Edits to a nanobody modelled against an EthD family reductase

The starting design is a 122-residue nanobody (VHH) that lies across helices and strands of an EthD family reductase from Actinomycetes, possibly one domain of that protein. All structures and outcomes here reflect computed predictions of the interface, not laboratory measurements.

Target sequence: MYTIVILTRPMAGMGREDFLEHYRTTHYDLATKIPGLLYYQQAEVAHGAEGWGVGDEAFPTHVGLSTYTFASREDAEAGFASAEGVAVDADTGTFMDWPSVLFAPATVIQSFGSPV

Starting design: QVQLVESGGGLVQAGASLRLSCAASGSISDGFILPMGWYRQAPGKQRELVAAIAYDSGSTNYADSVKGRFTISRDRAKNMVYLQMNSLKPEDTAVYYCNFRKYSSSGRYSSWGQGTQVTVSS

Predicted complex (target, then binder):
């Protein structure tokens, strides 16, 4: 199992609410069509009293947390080479701040349960 | 950073062949490399994907309008990506661009070449 975890924040001039609306509608619909994708999750990063401090330089300001899981790295590459994968990537340029993206490709060590 | 230079464009008659080359220089192997691609843009139109190739696996994808006529390939040792264009049609007239994309610990990176003109006369 090969997974990709991505932390993102709104592009300049976009508010948090507009970012999340695009993220959970347009971007979600594109991402779930990627061939070979086994698991995909979107999460909103918690800030303030329930999460990362607001306005503190010690904590990042990222808003979206995405997880993409494939059977292998080769399957991830094939998925991202598809028309669907190219469309997802192009969509990131319309709402995500690219210079601040944090990216973690990883081999899954263990899994338990089913996410709800 | 990665710099891209396209070459191989020109003026040809319908039915002819051309081979485009994309030379990549700079730090290429760093990070998660998204598939490299050839795009084209005709006057007054949006840039569209023509073909993509996964850098490590070599998996390919083609726009429906070019399937069976165009072939994308790469030479990882030379950091080259190629587009063999056969049976060219006037509708293939456009500026052709090579694109390199990756994710790294320092963000999402995209680089475009300056483009090479392909003109197909009837």
């Amino acid at each position: 199992m090969y997974t990709i975890v991505i932390l993102t924040r709104p592009m300049a001039g976009m508010g948090r609410e507009d970012f999340l609306e695009h993220y959970r509608t347009t971007h979600y619909d594109l991402a779930t069509k990627i061939p070979g994708l086994l698991y995909y999750q979107q999460a909103e990063v918690a800030h303030g009293a329930e999460g990362w401090g607001v306005g503190d330089e010690a904590f990042p300001t990222h808003v979206g947390l995405s997880t993409y899981t494939f059977a292998s790295r080769e399957d991830a590459e094939a998925g991202f080479a598809s028309a669907e994968g190219v469309a997802v990537d192009a969509d990131t340029g319309t709402f995500m701040d690219w210079p601040s993206v944090l990216f973690a490709p990883a081999t899954v060590i263990q899994s338990f349960g089913s996410p709800v | 950073q990665v710099q891209l230079v396209e070459s191989g464009g020109g003026l040809v008659q319908a039915g002819a062949s051309l081979r485009l080359s994309c030379a990549a220089s700079g730090s290429i192997s760093d990070g998660f490399i998204l598939p490299m691609g050839w795009y084209r843009q005709a006057p007054g139109k949006q840039r569209e994907l023509v073909a993509a190739i996964a850098y490590d696996s070599g998996s390919t994808n083609y726009a429906d309008s070019v399937k069976g006529r165009f072939t994308i390939s790469r030479d990882r040792a030379k950091n080259m990506v190629y587009l063999q264009m056969n049976s060219l049609k006037p509708e293939d007239t456009a500026v052709y661009y090579c694109n390199f994309r990756k994710y790294s610990s320092s963000g999402r990176y995209s680089s475009w070449g300056q483009g090479t003109q392909v003109t197909v006369s009837s």

Numbering is sequential along each chain and follows no antibody scheme. In CDR1, F32 rests against target strand residues Y2 and F103, and P35 against target helix residues F80 and A81. CDR2 follows that helical region, with D56 forming a salt bridge to target R73. In CDR3, R101 and R108 both pair with target D89, Y103 lies against target V101 and F103, and G107 makes a backbone hydrogen bond with target V101. Each candidate carries edits to the best design so far.

Checked in silico, R101Y with G107F looks like a large downgrade. No reliable pose emerges. The edits remove the binder's R101 salt bridge to target D89 and put a bulky ring where G107 meets the target backbone. Either could be responsible, and neither is kept.

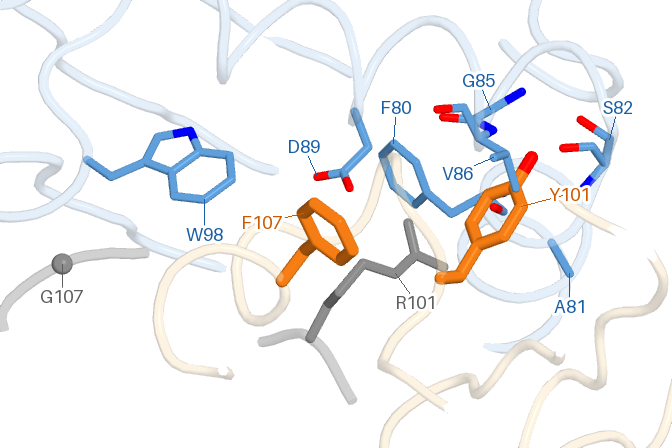
R101Y and G107F overlaid on the earlier pose near target F80, V86, D89 and W98, with old side chains gray, new ones orange and target residues blue. In every panel, a dashed line is a polar contact in that particular model; a bond that most other predictions lack is treated as absent in the text.

Once L34I and S59R are made, the predicted interaction is strengthened. Binder S59 lay against target A78, and arginine keeps that contact while reaching a salt bridge with target D75. Binder I34 trades a faint contact with target D89 for a backbone hydrogen bond to E77. The pose shifts, bringing binder I33 against target A76, E77 and F80 while CDR3 gives up some contacts with target W98 and V101. The charge pairing plausibly helps, although the edits are not separated. Both are carried forward.

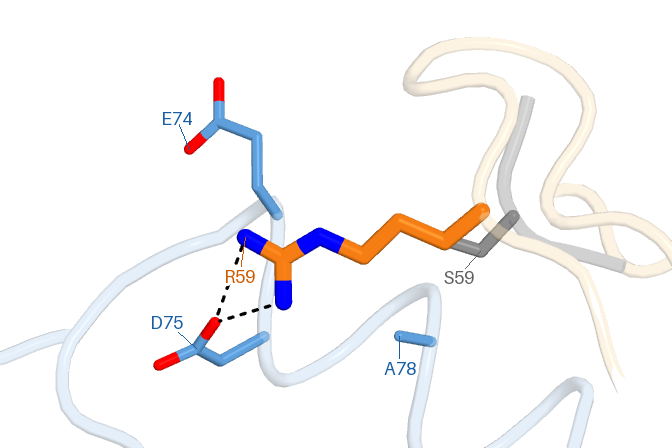
S59R beside target E74, D75 and A78.

With Y55F in place, the target is predicted to be engaged about as well as by the best design so far. This CDR2 residue loses its backbone hydrogen bond to target E77 and now only grazes it. Neither that bond nor the tyrosine hydroxyl appears essential, but with no gain Y55 stays.

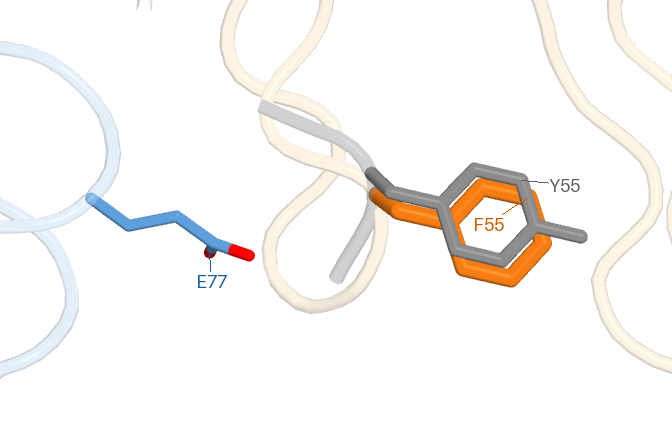
Y55F beside target E77.

The binder with Y103T and S104R is predicted to be a much weaker hit than the best design so far. Its placement is uncertain. Binder Y103 had contacted target F80 and F103 and hydrogen bonded to D89, whereas S104 only brushed target F103. Threonine is probably too short to replace the ring. The pair is dropped.

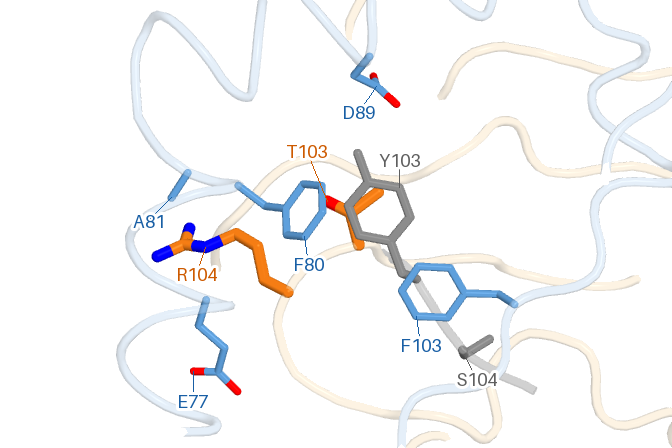
Y103T and S104R near target F80, D89 and F103.

Checked in silico, R108E looks like a major step down. The candidate has no dependable pose. Binder R108 had paired with target D89 and leaned against W98 and F103. Glutamate would put a negative charge beside that aspartate, so attraction likely turns to repulsion. Arginine is retained.

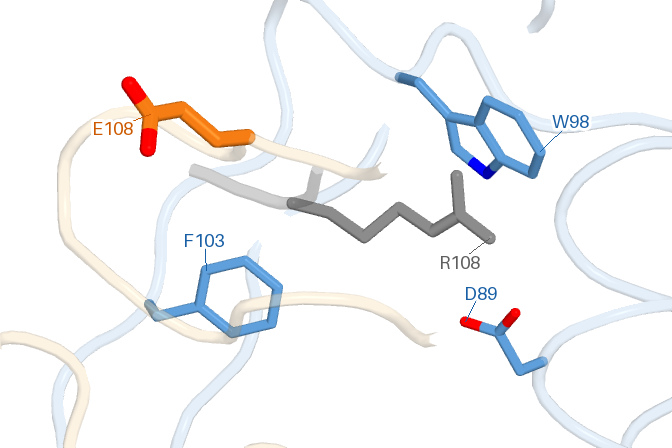
R108E overlaid on the earlier pose near target D89, W98 and F103.

Once D56V is made, the modelled interaction is undermined. Binder D56 had a salt bridge to target R73 and a backbone hydrogen bond to E77, and valine makes only glancing contact with either. Elsewhere, CDR3 contacts rearrange and binder I34 loses its bond to target E77. The salt bridge seems worth more than relief from the like charge of E77, and D56 stays.

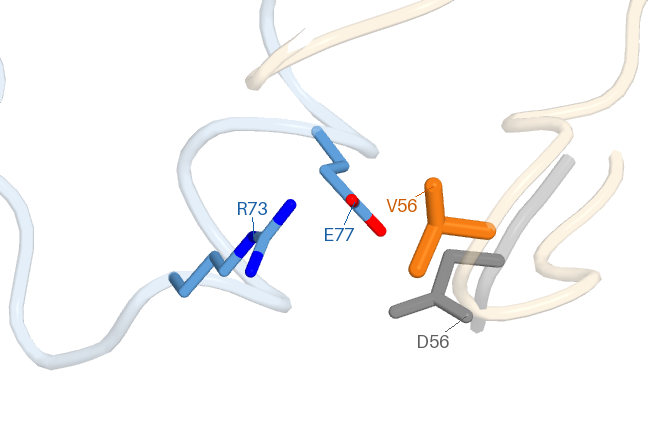
D56V beside target R73 and E77.

With N61S and R108E in place, predicted engagement is far poorer than for the best design so far. No trustworthy pose is found. Binder N61 had rested against target S82, but R108E alone already has this effect, so little can be learned about the serine. Both edits are set aside.

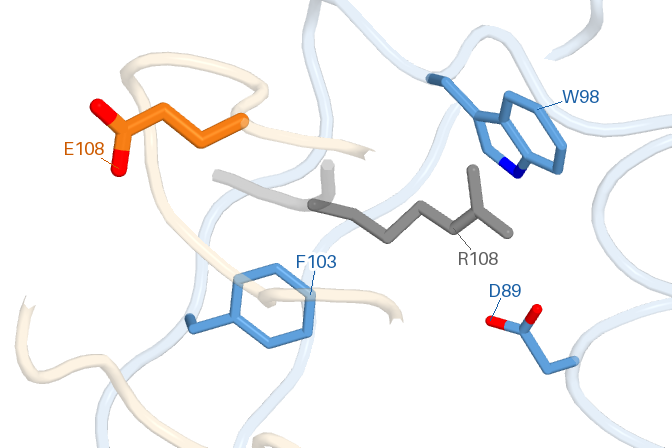
R108E overlaid on the earlier pose, with target D89, W98 and F103.

The binder with A54F, R59F and S104D is a much weaker predicted hit. It cannot be placed with confidence. A ring at binder position 54 may crowd target E77, R59F removes the salt bridge to target D75, and S104D adds an acid near target F103. Their effects cannot be separated, and none is kept.

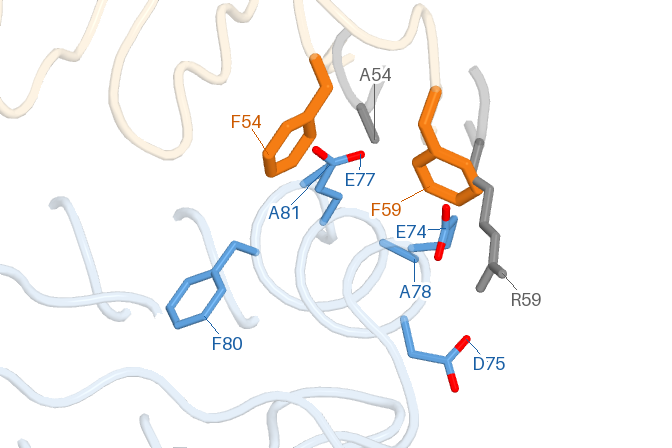
R59F and A54F near target D75, E77, A78 and A81.

Checked in silico, S104R looks like an upgrade. Arginine, like serine, hardly meets target F103, so its own contacts do not explain the gain. Nearby, binder S105 and G107 gain backbone hydrogen bonds with target F103 and V101, and binder Y103 reaches target W98, while the I34 bond to target E77 and the R108 contact with target F103 are lost. CDR3 may now sit better along the target strand. S104R is carried forward, and its success points to Y103T as the problem in their earlier pairing.

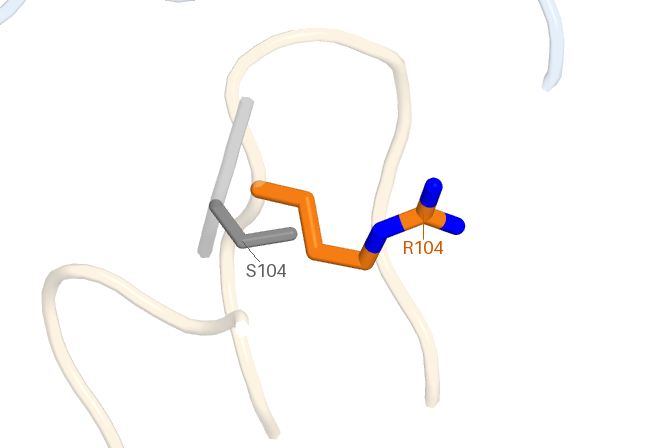
S104R, with no target residue close enough to be drawn.

Once F32L and S106K are made, the predicted interaction is severely weakened. Binder L32 still touches target F103 and P105 but lacks phenylalanine's contact with I4 and its backbone hydrogen bond to R73. Binder K106 settles against target L102, which serine only skimmed, while I33 loses target A76 and P35 loses target F80. A looser CDR1 is a plausible cause, though lysine may contribute. Neither edit is kept.

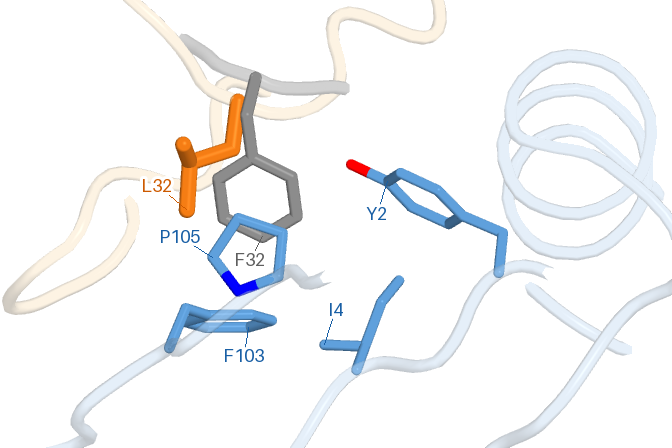
F32L among target Y2, I4, F103 and P105.

With I33L and R104G in place, the target is predicted to be engaged far less well. The pose is unresolved. Binder I33 had fitted against target A76, E77 and F80, where leucine's different branching may fit poorly. R104G reduces a barely contacting residue to a glycine that could loosen CDR3. Both are dropped.

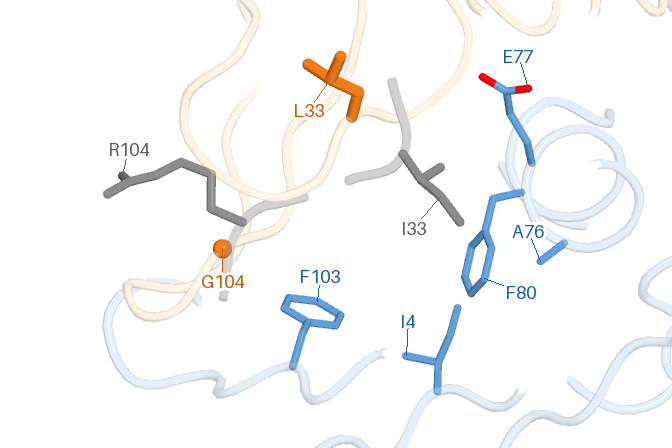
I33L and R104G overlaid on the earlier pose near target A76, E77, F80 and F103.

The binder with G107I and R108T is predicted to be a far weaker hit. No credible pose results. Isoleucine may hinder the backbone pairing of binder G107 with target V101, and threonine cannot replace R108's salt bridge to target D89 or likely its reach to W98. The best design so far is unchanged.

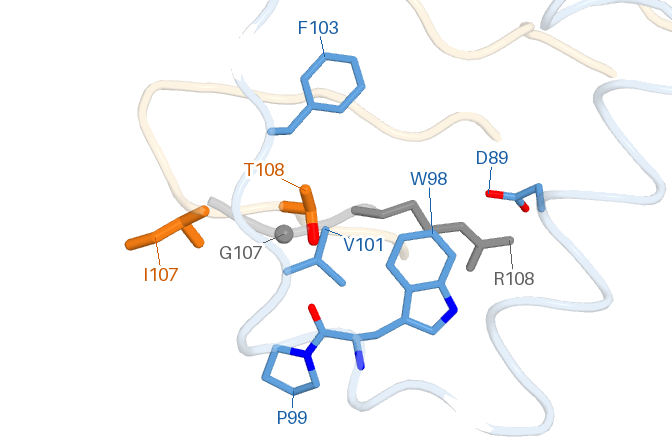
R108T and G107I near target D89, W98 and V101.

Checked in silico, N61L looks like a steep downgrade. Binder N61 rested against target S82, whereas leucine only brushes A78. The pose moves, separating binder F32 from target I4 and R73, and binder I33 from target A76. Leucine's shape may be a poor fit here, with effects reaching CDR1. The edit is not kept.

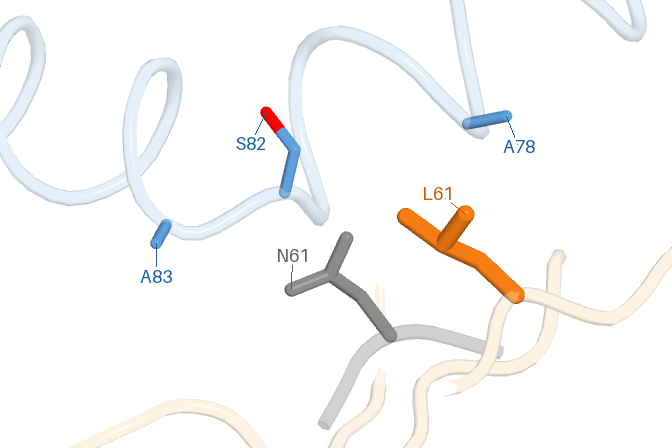
N61L near target A78, S82 and A83.

Once S57R, R59M and R101Y are made, the modelled interaction is heavily undermined. The binder has no well-defined placement. S57 had hydrogen bonded to target E77, R59 had paired with target D75, and R101 had bonded to the target F80 backbone and paired with D89. With so much polar contact at stake, no single edit can be blamed, and all are discarded.

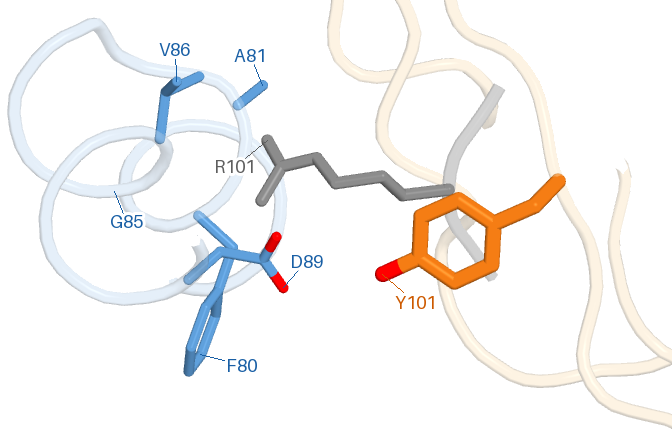
R101Y overlaid on the earlier pose near target F80, V86 and D89.

With A52I and A54H in place, computed engagement falls far below that of the best design so far. A reliable pose is lacking. These CDR2 alanines lie against target A81 and E77, respectively, and larger side chains probably leave too little room for the helix. Both alanines stay.

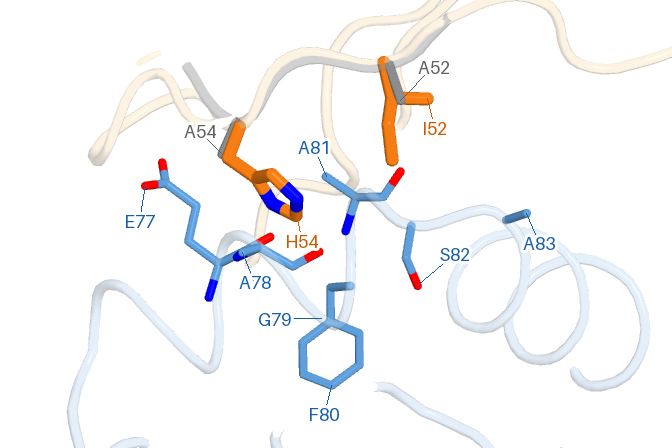
A54H and A52I overlaid on the earlier pose along target E77, F80 and A81.

The binder with F32M and D56G is a much weaker hit in the prediction. Its position on the target is uncertain. The edits remove the ring that met target I4, F103 and P105 and the acid that paired with target R73. Both losses could matter, and neither edit is kept.

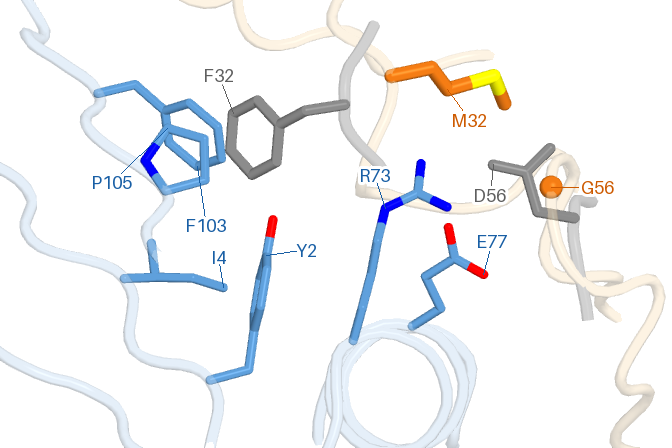
F32M and D56G near target I4, R73, E77, F103 and P105.

Checked in silico, P35I, N61I and S106Y together look like a large upgrade. Binder I35 keeps proline's contacts with target F80 and A81, I61 adds target A81 to the S82 contact, and Y106 lies against target L102, which serine scarcely reached. Binder S57 loses its backbone bond to target E77, and R101 draws away from target V86 and D89. Added nonpolar packing may outweigh these losses, but no edit can be credited alone. The contrast with N61L may reflect side-chain branching or the accompanying edits. All three are carried forward.

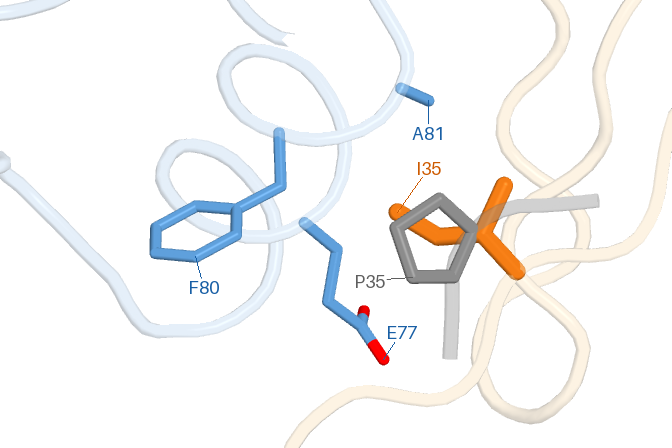
P35I beside target E77, F80 and A81.

Once R101K is made, the predicted interaction is weakened. Lysine touches target D89 but loses arginine's hydrogen bond to the target F80 backbone. Positive charge alone appears insufficient, and the reach and bonding geometry of the guanidinium group probably matter. R101 stays.

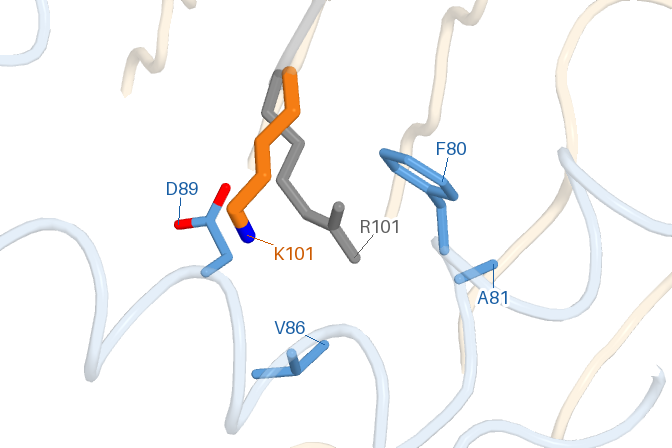
R101K near target F80, A81, V86 and D89.

With S105L in place, modelled engagement matches that of the best design so far. Binder L105 keeps the backbone hydrogen bond with target F103 and adds contact with L102 to no evident benefit. The backbone seems to do the work here, and serine is retained.

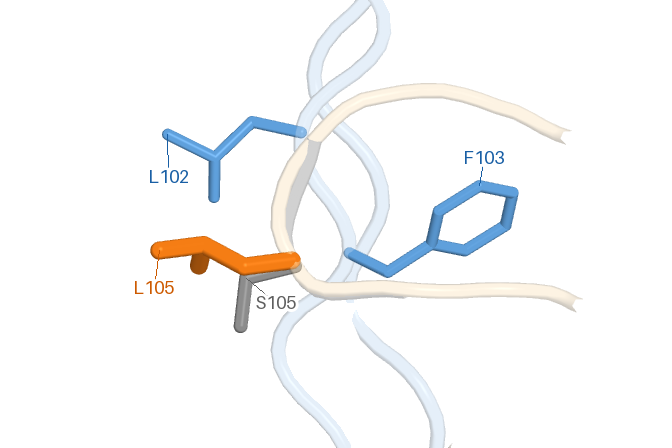
S105L beside target L102 and F103.

The best design overall carries L34I, P35I, S59R, N61I, S104R and S106Y. It is predicted to be far better than the starting design, and its modelled interface is confident.

Final design: QVQLVESGGGLVQAGASLRLSCAASGSISDGFIIIMGWYRQAPGKQRELVAAIAYDSGRTIYADSVKGRFTISRDRAKNMVYLQMNSLKPEDTAVYYCNFRKYRSYGRYSSWGQGTQVTVSS

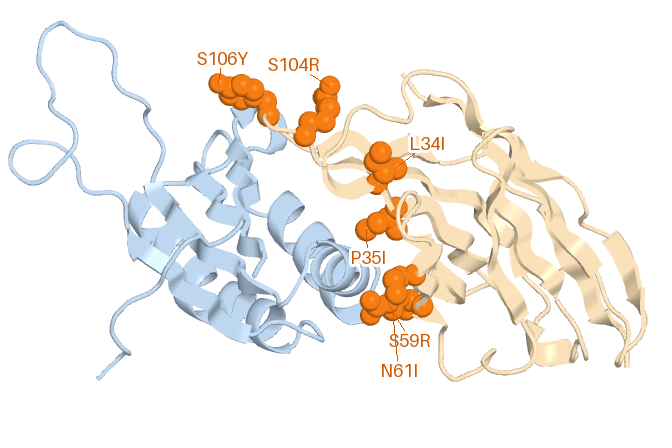
The whole final complex, with the target pale blue, the binder pale orange and side chains that differ from the start as orange spheres.

The predictions favor a binder with nonpolar contacts along both the helical region and the neighboring strands. Binder F32 supplies an aromatic ring against target I4, F103 and P105, and binder Y103 another against target F80 and F103, with a hydroxyl for D89. Isoleucines at binder positions 33, 35 and 61 cover the target from A76 to S82, and Y106 meets target L102, although these residues' separate contributions are untested. The backbone of binder S105 and G107 pairs with target F103 and V101. Arginine is favored at binder position 104, apparently indirectly.

The favored polar contacts are specific: binder D56 with target R73, binder R59 with target D75, binder R108 with target D89, and binder R101 with the target F80 backbone. The clearest changes to avoid are an acid at binder position 108, valine at 56, lysine at 101 and leucine at 61. Evidence from combined edits also argues against enlarging binder A52, A54 or G107 and against removing the rings at 32 and 103.